# Optimising a Nanobody Against a BrnT Family Toxin

The target is a BrnT family toxin from *Devosia*.

Target sequence: MDFEWDPEKAERNLAKHGVGFEVVLGLDWDVCPIFDDVRFDYGEARYIAYARSTSGQRYVVAFTLRTGTYRIISVRPFGRKENRIYGE

Starting nanobody, numbered sequentially like the target: EVQLVESGGGLVQAGGSLRLSCAASGSISNFLVMGWYRQAPGKQRVVVASILSSGSTYYSNSVKGRFTISRDNAKNTVYLQMNSLKPEDTAVYYCWLFTRRNKDYWGQGTQVTVSS

Co-folded model of the target and the binder:
């Protein structure tokens, strides 16, 4: 398994954004844009990916890294701004 | 397979400076992040600084403003410039690389000792 997450966070994310964390398994991690998440001092390095599935669905994924694993923090669909910048 | 080789550690007085280097051998074309962890005696290994393949950097609060991470893409080398060193910076410093395919690589570590 290349990914991990807190199941309770996944349930809250689904309720809030309509997206289950399992979508990350089908995303283009090899090539998607990834940046540091500098919005807050989290006490750890956090990152944001602007990723696409093979079906063309696009997600903003917040995550951190653990030994050998992407740890997923949140997932939401692209909004208008992300589509303009990264959607092509 | 990737190998990471650290250099630049040593003994230095408080207030001094050291520059650590980490050279990567092998194919790192799909790396996501390179960086430095440290482990003081009896403590867990913790992040010090990291740099994304895009060039963005992260620093832990304990080193922010004193340490600078940089990368030489042509040499596949990451550097940690450590200024204003304190005794609490004493640790083994490990180079770290994480690939987009979930593969970690770790250096063997280099000792940094800061005397008062």
């Amino acid at each position: 398994m290349d990914f991990e997450w807190d199941p309770e966070k996944a349930e809250r994310n689904l309720a809030k954004h309509g997206v289950g964390f399992e979508v990350v398994l089908g995303l283009d991690w090899d090539v998607c844009p990834i940046f540091d998440d500098v919005r807050f001092d989290y006490g750890e390095a956090r990152y944001i990916a602007y990723a696409r599935s093979t079906s063309g669905q696009r997600y903003v994924v917040a995550f951190t890294l653990r030994t050998g694993t992407y740890r997923i923090i949140s997932v939401r669909p692209f909004g208008r701004k992300e589509n303009r910048i990264y959607g092509e | 397979e990737v190998q990471l080789v650290e250099s630049g550690g040593g003994l230095v007085q408080a207030g001094g400076s050291l520059r650590l280097s980490c050279a990567a051998s092998g194919s790192i074309s799909n790396f996501l992040v390179m960086g430095w962890y440290r482990q003081a005696p009896g403590k867990q290994r913790v992040v010090v600084a990291s740099i994304l393949s895009s060039g963005s950097t992260y620093y832990s609060n304990s080193v922010k403003g004193r340490f600078t991470i940089s990368r030489d893409n042509a040499k596949n080398t990451v550097y940690l410039q450590m200024n204003s060193l304190k005794p609490e910076d004493t640790a083994v410093y490990y180079c770290w690389l994480f690939t987009r395919r979930n593969k970690d690589y770790w250096g063997q570590g280099t000792q940094v000792t800061v005397s008062s």

The structures here were modelled, and every verdict on binding comes from computed scoring of the interface, not from experiment.

## 1. Leu52Asn

The first edit fell in CDR2, the second of the nanobody's three binding loops. In the parent, here the starting design, Leu52 packed against the target's Phe35, Asp36 and Tyr47. The variant was far less likely to bind, by the model, and its binding pose was too uncertain to give new contacts. A likely reason is that asparagine, being polar, was a poor substitute for leucine beside the aromatic rings of Phe35 and Tyr47.

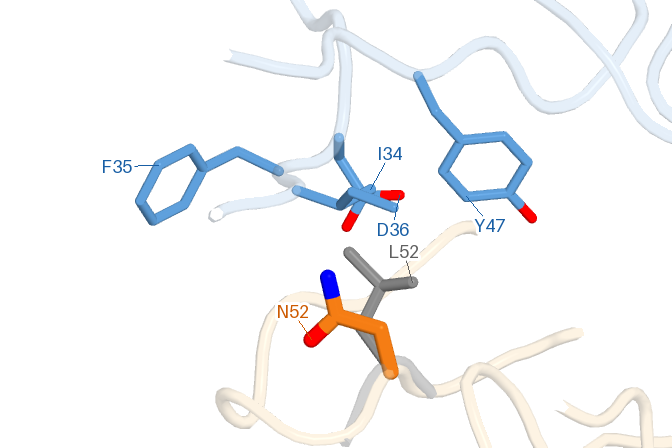
Leu52Asn laid onto the parent's pose, with the old side chain gray, the new one orange, and the target's Ile34, Phe35, Asp36 and Tyr47 blue. Each close-up shows one of several predicted models, with close polar atoms joined by dashes; only those that persist from model to model count as bonds in the text.

## 2. Thr99Ile and Asp104Glu

Both edits lay in CDR3, the third binding loop. Thr99 made only slight contact with the target's Tyr70. Asp104 packed on the target's Thr67, and its side chain hydrogen-bonded to the backbone of Gly68. By the model, the double variant was much less likely to bind than the parent, and no contacts could be assigned with confidence. Glutamate keeps the negative charge of aspartate but is longer, which may have disturbed a close fit; the pairing leaves each edit's share unknown.

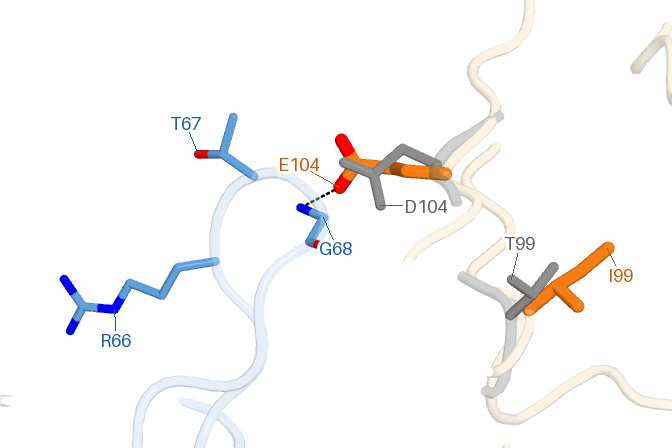
Asp104Glu and Thr99Ile, shown with the target's Arg66, Thr67 and Gly68.

## 3. Ser56Arg and Asp104Leu

This variant joined a CDR2 edit to a CDR3 edit. Ser56 only grazed the target's Asp36, whereas Asp104 held the Thr67 and Gly68 contacts just described. The model made this pair, too, far less likely to bind, without a dependable pose. Leucine cannot form the side-chain hydrogen bond that aspartate made to Gly68, a plausible part of the loss, though the effect of Ser56Arg cannot be separated from it.

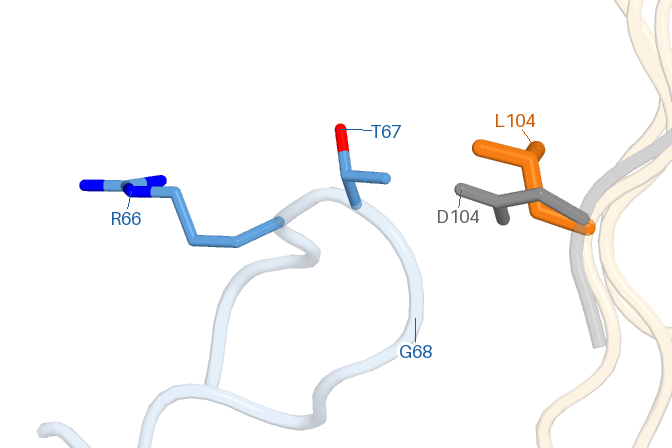
Asp104Leu laid onto the parent's pose, shown with the target's Arg66, Thr67 and Gly68.

## 4. Phe98Leu

Phe98, in CDR3, packed on the target's Leu65, Gly68 and Tyr70. Replacing it with leucine kept a hydrophobic side chain but removed the aromatic ring. Binding became far less likely, by the model, and the placement of the variant was unclear. The smaller, non-aromatic side chain probably covered this patch less well.

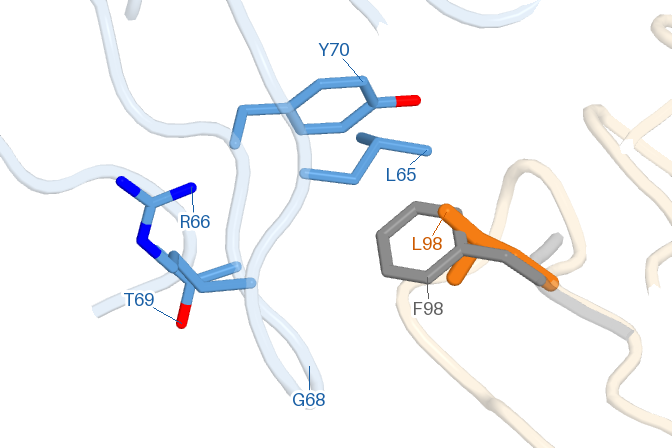
Phe98Leu laid onto the parent's pose, shown with the target's Leu65, Arg66, Gly68, Thr69 and Tyr70.

## 5. Tyr58Met

At the far end of CDR2, Tyr58 packed on the target's Glu44 and Ala45. With methionine there, the variant was less likely to bind, by the model, although the drop was smaller than those before it. The new contacts could not be read with confidence. Methionine is flexible and lacks tyrosine's broad ring, so it may have made a weaker surface for packing.

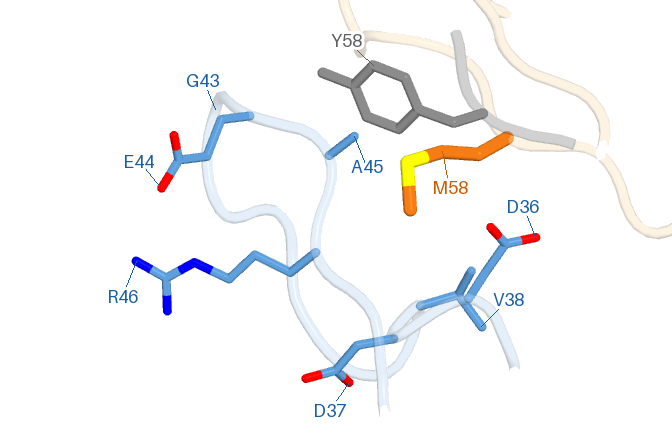
Tyr58Met, shown with the target's Asp36, Asp37, Val38, Gly43, Glu44, Ala45 and Arg46.

## 6. Asn102Pro

Asn102, in CDR3, packed on the target's Asp2 and Tyr70, and its side chain hydrogen-bonded to the backbone of Asp2. The proline variant was more likely to bind than the parent, by the model, and became the new parent, carrying Asn102Pro forward. Pro102 packed on Asp2, Gly68 and Tyr70. The hydrogen bond to Asp2 was gone, as was a salt bridge between the binder's Arg101 and the target's Asp30. Proline's rigid ring may have helped by limiting the loop's freedom while preserving the packing.

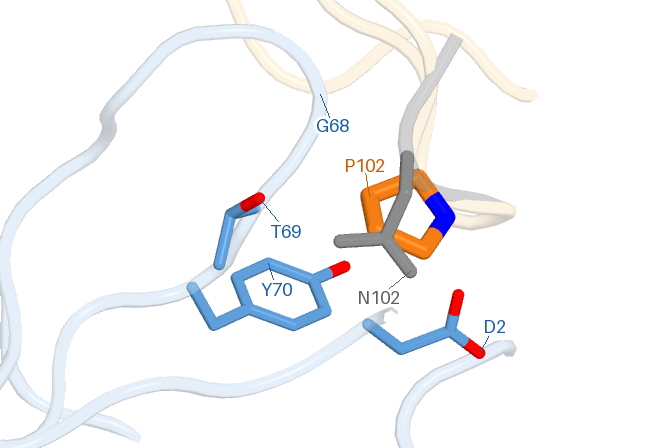
Asn102Pro, shown with the target's Asp2, Gly68, Thr69 and Tyr70.

## 7. Asp104Gln

Asp104 was edited alone this time. In the parent it still packed on the target's Thr67 and hydrogen-bonded through its side chain to the Gly68 backbone. The glutamine variant was far less likely to bind, by the model, and lacked a trustworthy pose. Glutamine can hydrogen-bond, but it is longer than aspartate and uncharged; either difference could account for the result.

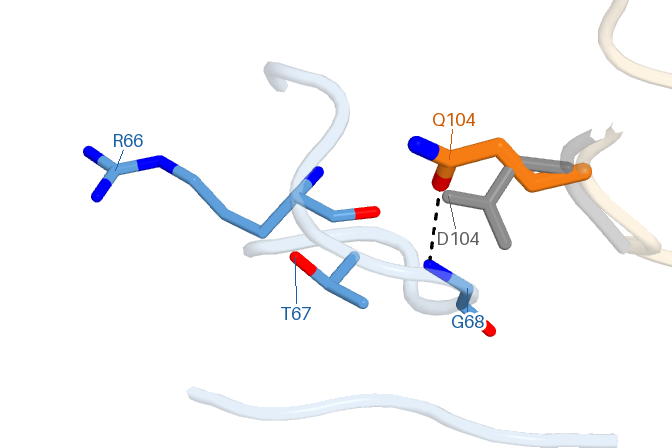
Asp104Gln, shown with the target's Arg66, Thr67 and Gly68.

## 8. Pro102Ile

This edit returned to the proline now in the parent, which packed on the target's Asp2, Gly68 and Tyr70. Isoleucine is also hydrophobic, yet the model judged the variant far less likely to bind and gave no reliable contacts for it. Isoleucine lacks proline's backbone-restricting ring, which suggests that greasiness alone was not enough at this position.

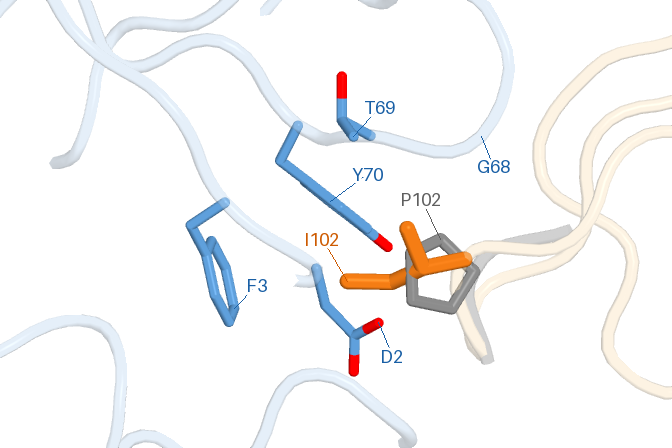
Pro102Ile, shown with the target's Asp2, Phe3, Gly68, Thr69 and Tyr70.

## 9. Leu52Val

Leu52 in the parent packed on the target's Phe35, Asp36 and Tyr47. Valine is hydrophobic too, but smaller. By the model, this variant was more likely to bind, so Leu52Val joined Asn102Pro in the new parent. Val52 packed on the target's Ile34 and Tyr47. Nearby, the binder's Val33 gained packing on Tyr47, while Ser54 packed on Phe35 and hydrogen-bonded through its side chain to the backbone of Ile34. The smaller side chain may have let the neighbouring residues settle closer.

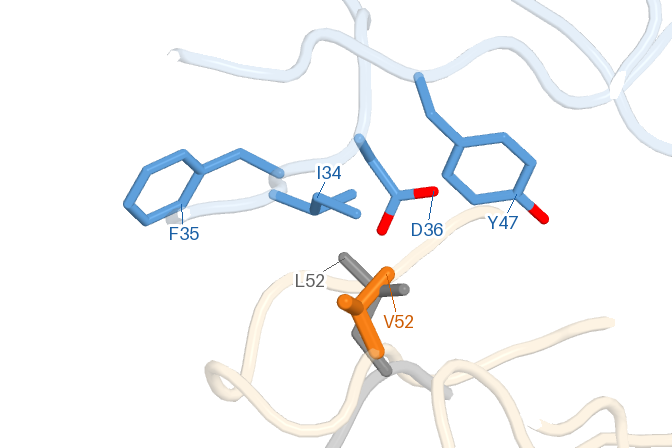
Leu52Val, shown with the target's Ile34, Phe35, Asp36 and Tyr47.

## 10. Ser29Phe

Ser29 sits in CDR1, the first binding loop, and had no steady contact with the target. Phenylalanine there left the variant far less likely to bind, by the model. Phe29 made no steady contact either, but the binder's Arg100 lost its packing on the target's Ile34. The bulky ring may have acted indirectly, though the contacts do not fully explain so large a drop.

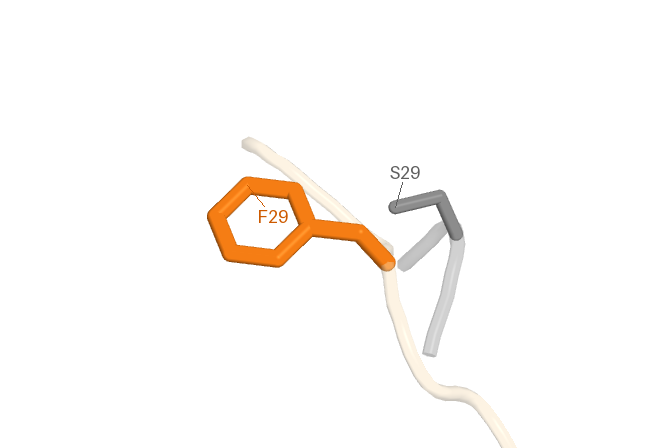
Ser29Phe, with no target residue close enough to be drawn.

## 11. Phe98Asn and Asp104Glu

Two CDR3 contact residues changed together. In the parent, Phe98 packed on the target's Leu65 and Gly68, and Asp104 packed on Thr67 and hydrogen-bonded through its side chain to the Gly68 backbone. The model rated the pair far less likely to bind. Asn98 kept only Leu65, Glu104 kept only the hydrogen bond, and the binder's Pro102 lost its packing on Asp2. Swapping an aromatic ring for a small polar group probably weakened the packing, but the two effects cannot be divided.

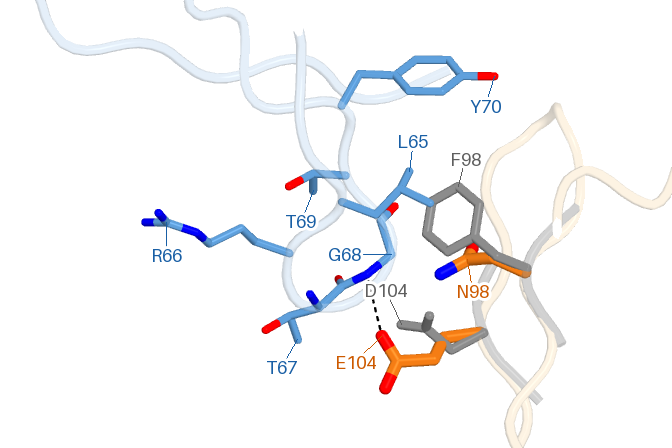
Phe98Asn and Asp104Glu, shown with the target's Leu65, Arg66, Thr67, Gly68, Thr69 and Tyr70.

## 12. Lys103Val

Lys103, also in CDR3, made only marginal contact with the target's Gly68. The valine variant was less likely to bind than the parent, by the model. Val103 made no steady contact at all. Losing the longer side chain may have cost a little, but so slight a contact is a thin explanation.

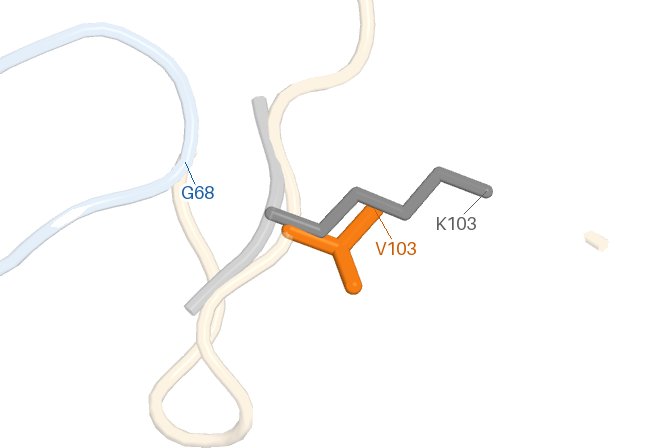
Lys103Val, shown with the target's Gly68.

## 13. Ser56Ile

By this stage Ser56, in CDR2, was modelled in fuller contact with the target's Asp36: it packed there and hydrogen-bonded through its side chain to both the backbone and the side chain of Asp36. Isoleucine made binding far less likely, by the model, and the pose was no longer dependable. Its side chain cannot hydrogen-bond, so it probably left the polar Asp36 without a partner.

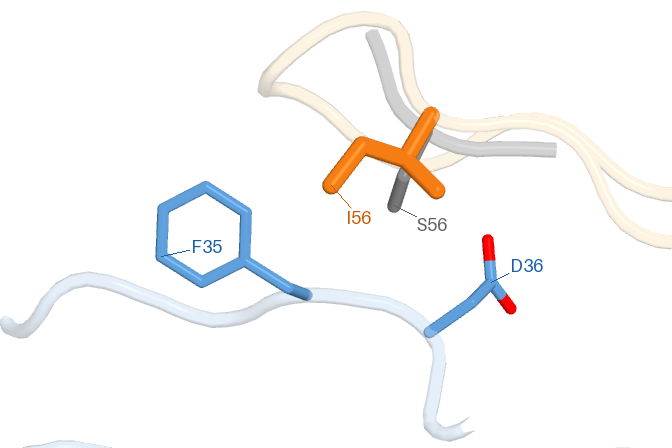
Ser56Ile laid onto the parent's pose, shown with the target's Phe35 and Asp36.

## 14. Arg100Glu

Arg100 was the most connected residue of CDR3. Its side chain hydrogen-bonded to the backbones of the target's Trp29, Asp30 and Cys32 and packed on Asp30 and Ile34, while its own backbone hydrogen-bonded to Tyr70. The glutamate variant was far less likely to bind, by the model, with no clear pose. Glutamate reverses the charge, and repulsion from the acidic Asp30 is a likely cause.

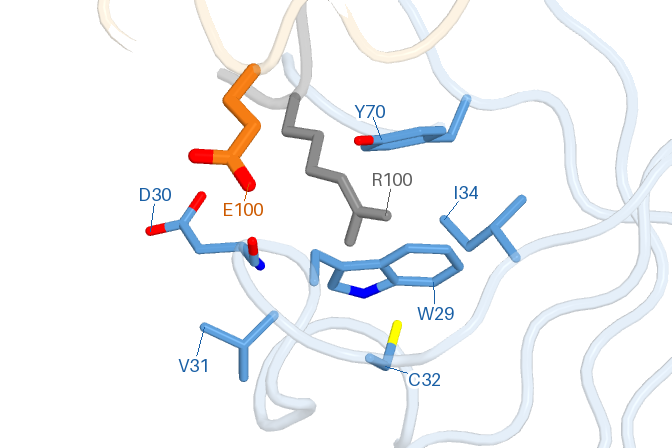
Arg100Glu laid onto the parent's pose, shown with the target's Trp29, Asp30, Val31, Cys32, Ile34 and Tyr70.

## 15. Ser53Asp and Thr57Ile

Both edits were in CDR2. Ser53 had no steady contact with the target, and Thr57 hydrogen-bonded through its backbone to the target's Asp36. The pair was more likely to bind, by the model, and both edits passed into the new parent beside Asn102Pro and Leu52Val. Yet Asp53 still made no steady contact, and Ile57 only skimmed Asp36. The contacts do not explain the gain, and neither edit can be credited alone.

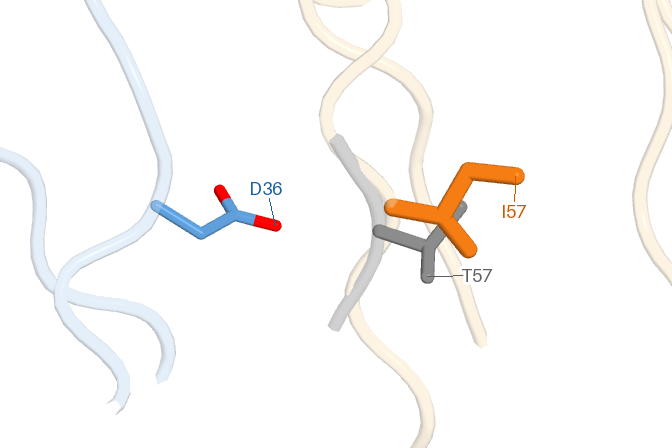
Thr57Ile, shown with the target's Asp36.

## 16. Val52Thr and Ser56Glu

Val52 packed on the target's Ile34 and Tyr47. Ser56 packed on Phe35 and Asp36 and hydrogen-bonded through its side chain to the backbone and side chain of Asp36. With both CDR2 residues changed, the variant was far less likely to bind, by the model, and its contacts could not be settled. Glutamate would place a negative charge near the acidic Asp36, a probable source of repulsion, though Val52Thr may also have contributed.

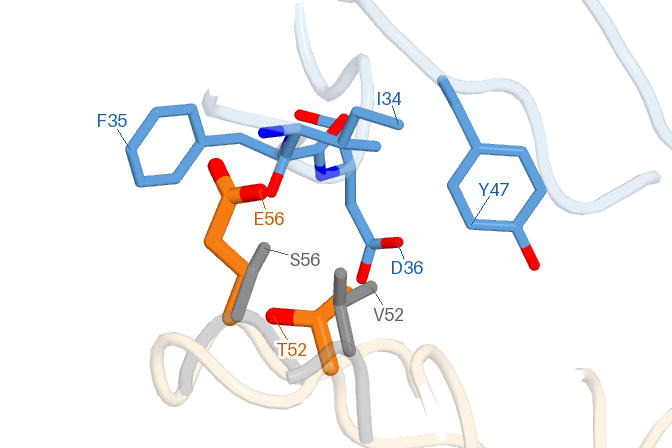
Ser56Glu and Val52Thr laid onto the parent's pose, shown with the target's Ile34, Phe35, Asp36 and Tyr47.

## 17. Arg100Lys

Arg100 in the parent hydrogen-bonded through its side chain to the backbones of the target's Trp29 and Cys32, packed on Asp30 and Ile34, and used its own backbone to reach Tyr70. Lysine preserves the positive charge, but the variant was still far less likely to bind, by the model. Lys100 kept the Asp30, Cys32 and Tyr70 contacts and lost those to Trp29 and Ile34. New packing by the binder's Asn30 on Asp30 and Leu32 on Leu65 did not make up for this. Lysine has fewer hydrogen-bonding groups than arginine, which probably mattered.

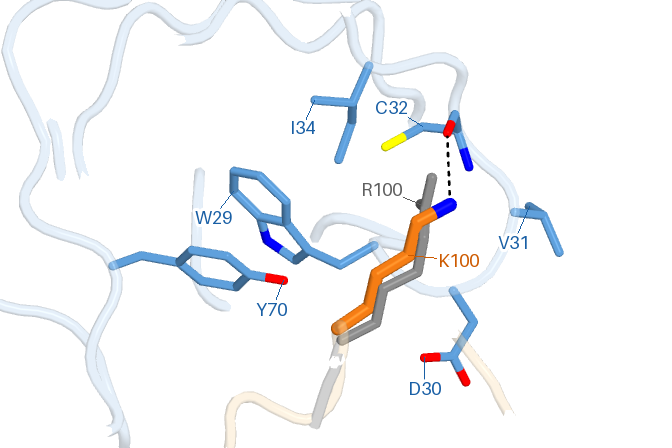
Arg100Lys, shown with the target's Trp29, Asp30, Val31, Cys32, Ile34 and Tyr70.

## 18. Ser56Thr

Ser56 packed on the target's Phe35 and Asp36 and hydrogen-bonded through its side chain to the backbone and side chain of Asp36. Threonine adds one methyl group and can still hydrogen-bond. The variant was nevertheless less likely to bind, by the model. Thr56 reproduced every one of the serine's contacts, so they do not explain the decline; the extra bulk may have been slightly unfavorable.

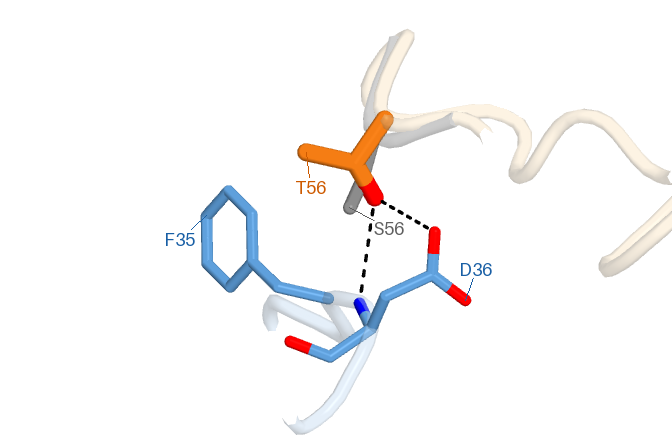
Ser56Thr, shown with the target's Phe35 and Asp36.

## The final design

The best design was the parent left by the fifteenth variant, carrying Leu52Val, Ser53Asp, Thr57Ile and Asn102Pro. It was far more likely to bind than the starting nanobody, by the model, and its predicted interface was held with moderate confidence.

Final sequence: EVQLVESGGGLVQAGGSLRLSCAASGSISNFLVMGWYRQAPGKQRVVVASIVDSGSIYYSNSVKGRFTISRDNAKNTVYLQMNSLKPEDTAVYYCWLFTRRPKDYWGQGTQVTVSS

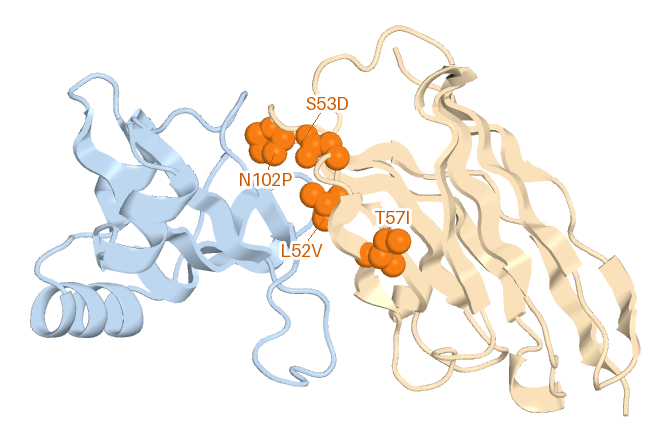
The whole final complex, with the target pale blue, the binder pale orange, and the side chains that differ from the start shown as orange spheres.

## What this target wants from a binder

In CDR3, the predictions favor arginine at position 100, where it meets the target's Trp29, Asp30, Cys32 and Ile34; neither lysine's charge alone nor glutamate's reversed charge sufficed. They favor phenylalanine at 98 against Leu65, Gly68 and Tyr70, since leucine fared far worse. At 104 they favor the short, acidic aspartate beside Thr67 and Gly68. Glutamine failed there on its own, while glutamate and leucine were tried only in pairs. At 102, proline was preferred to both asparagine and isoleucine.

In CDR2, position 52 favors a compact hydrophobic residue near Ile34 and Tyr47: valine surpassed leucine, and asparagine did poorly. Threonine there was tested only alongside another edit. Position 56 favors small, polar serine facing Asp36. Threonine was worse and isoleucine far worse, while arginine and glutamate appeared only in losing pairs. Tyrosine at 58 was preferred to methionine against Glu44 and Ala45. Asp53 and Ile57 are supported only as a pair, for reasons the contacts do not show.

The predictions advise against a negative charge at 100, lost hydrogen bonding at 56, and bulk at 29, even though that residue does not touch the target. Leu32, Asn61 and Trp96 also make modelled contacts, with the target's Ile34, Asp41 and Leu65 respectively, but they were never varied, so their importance remains open.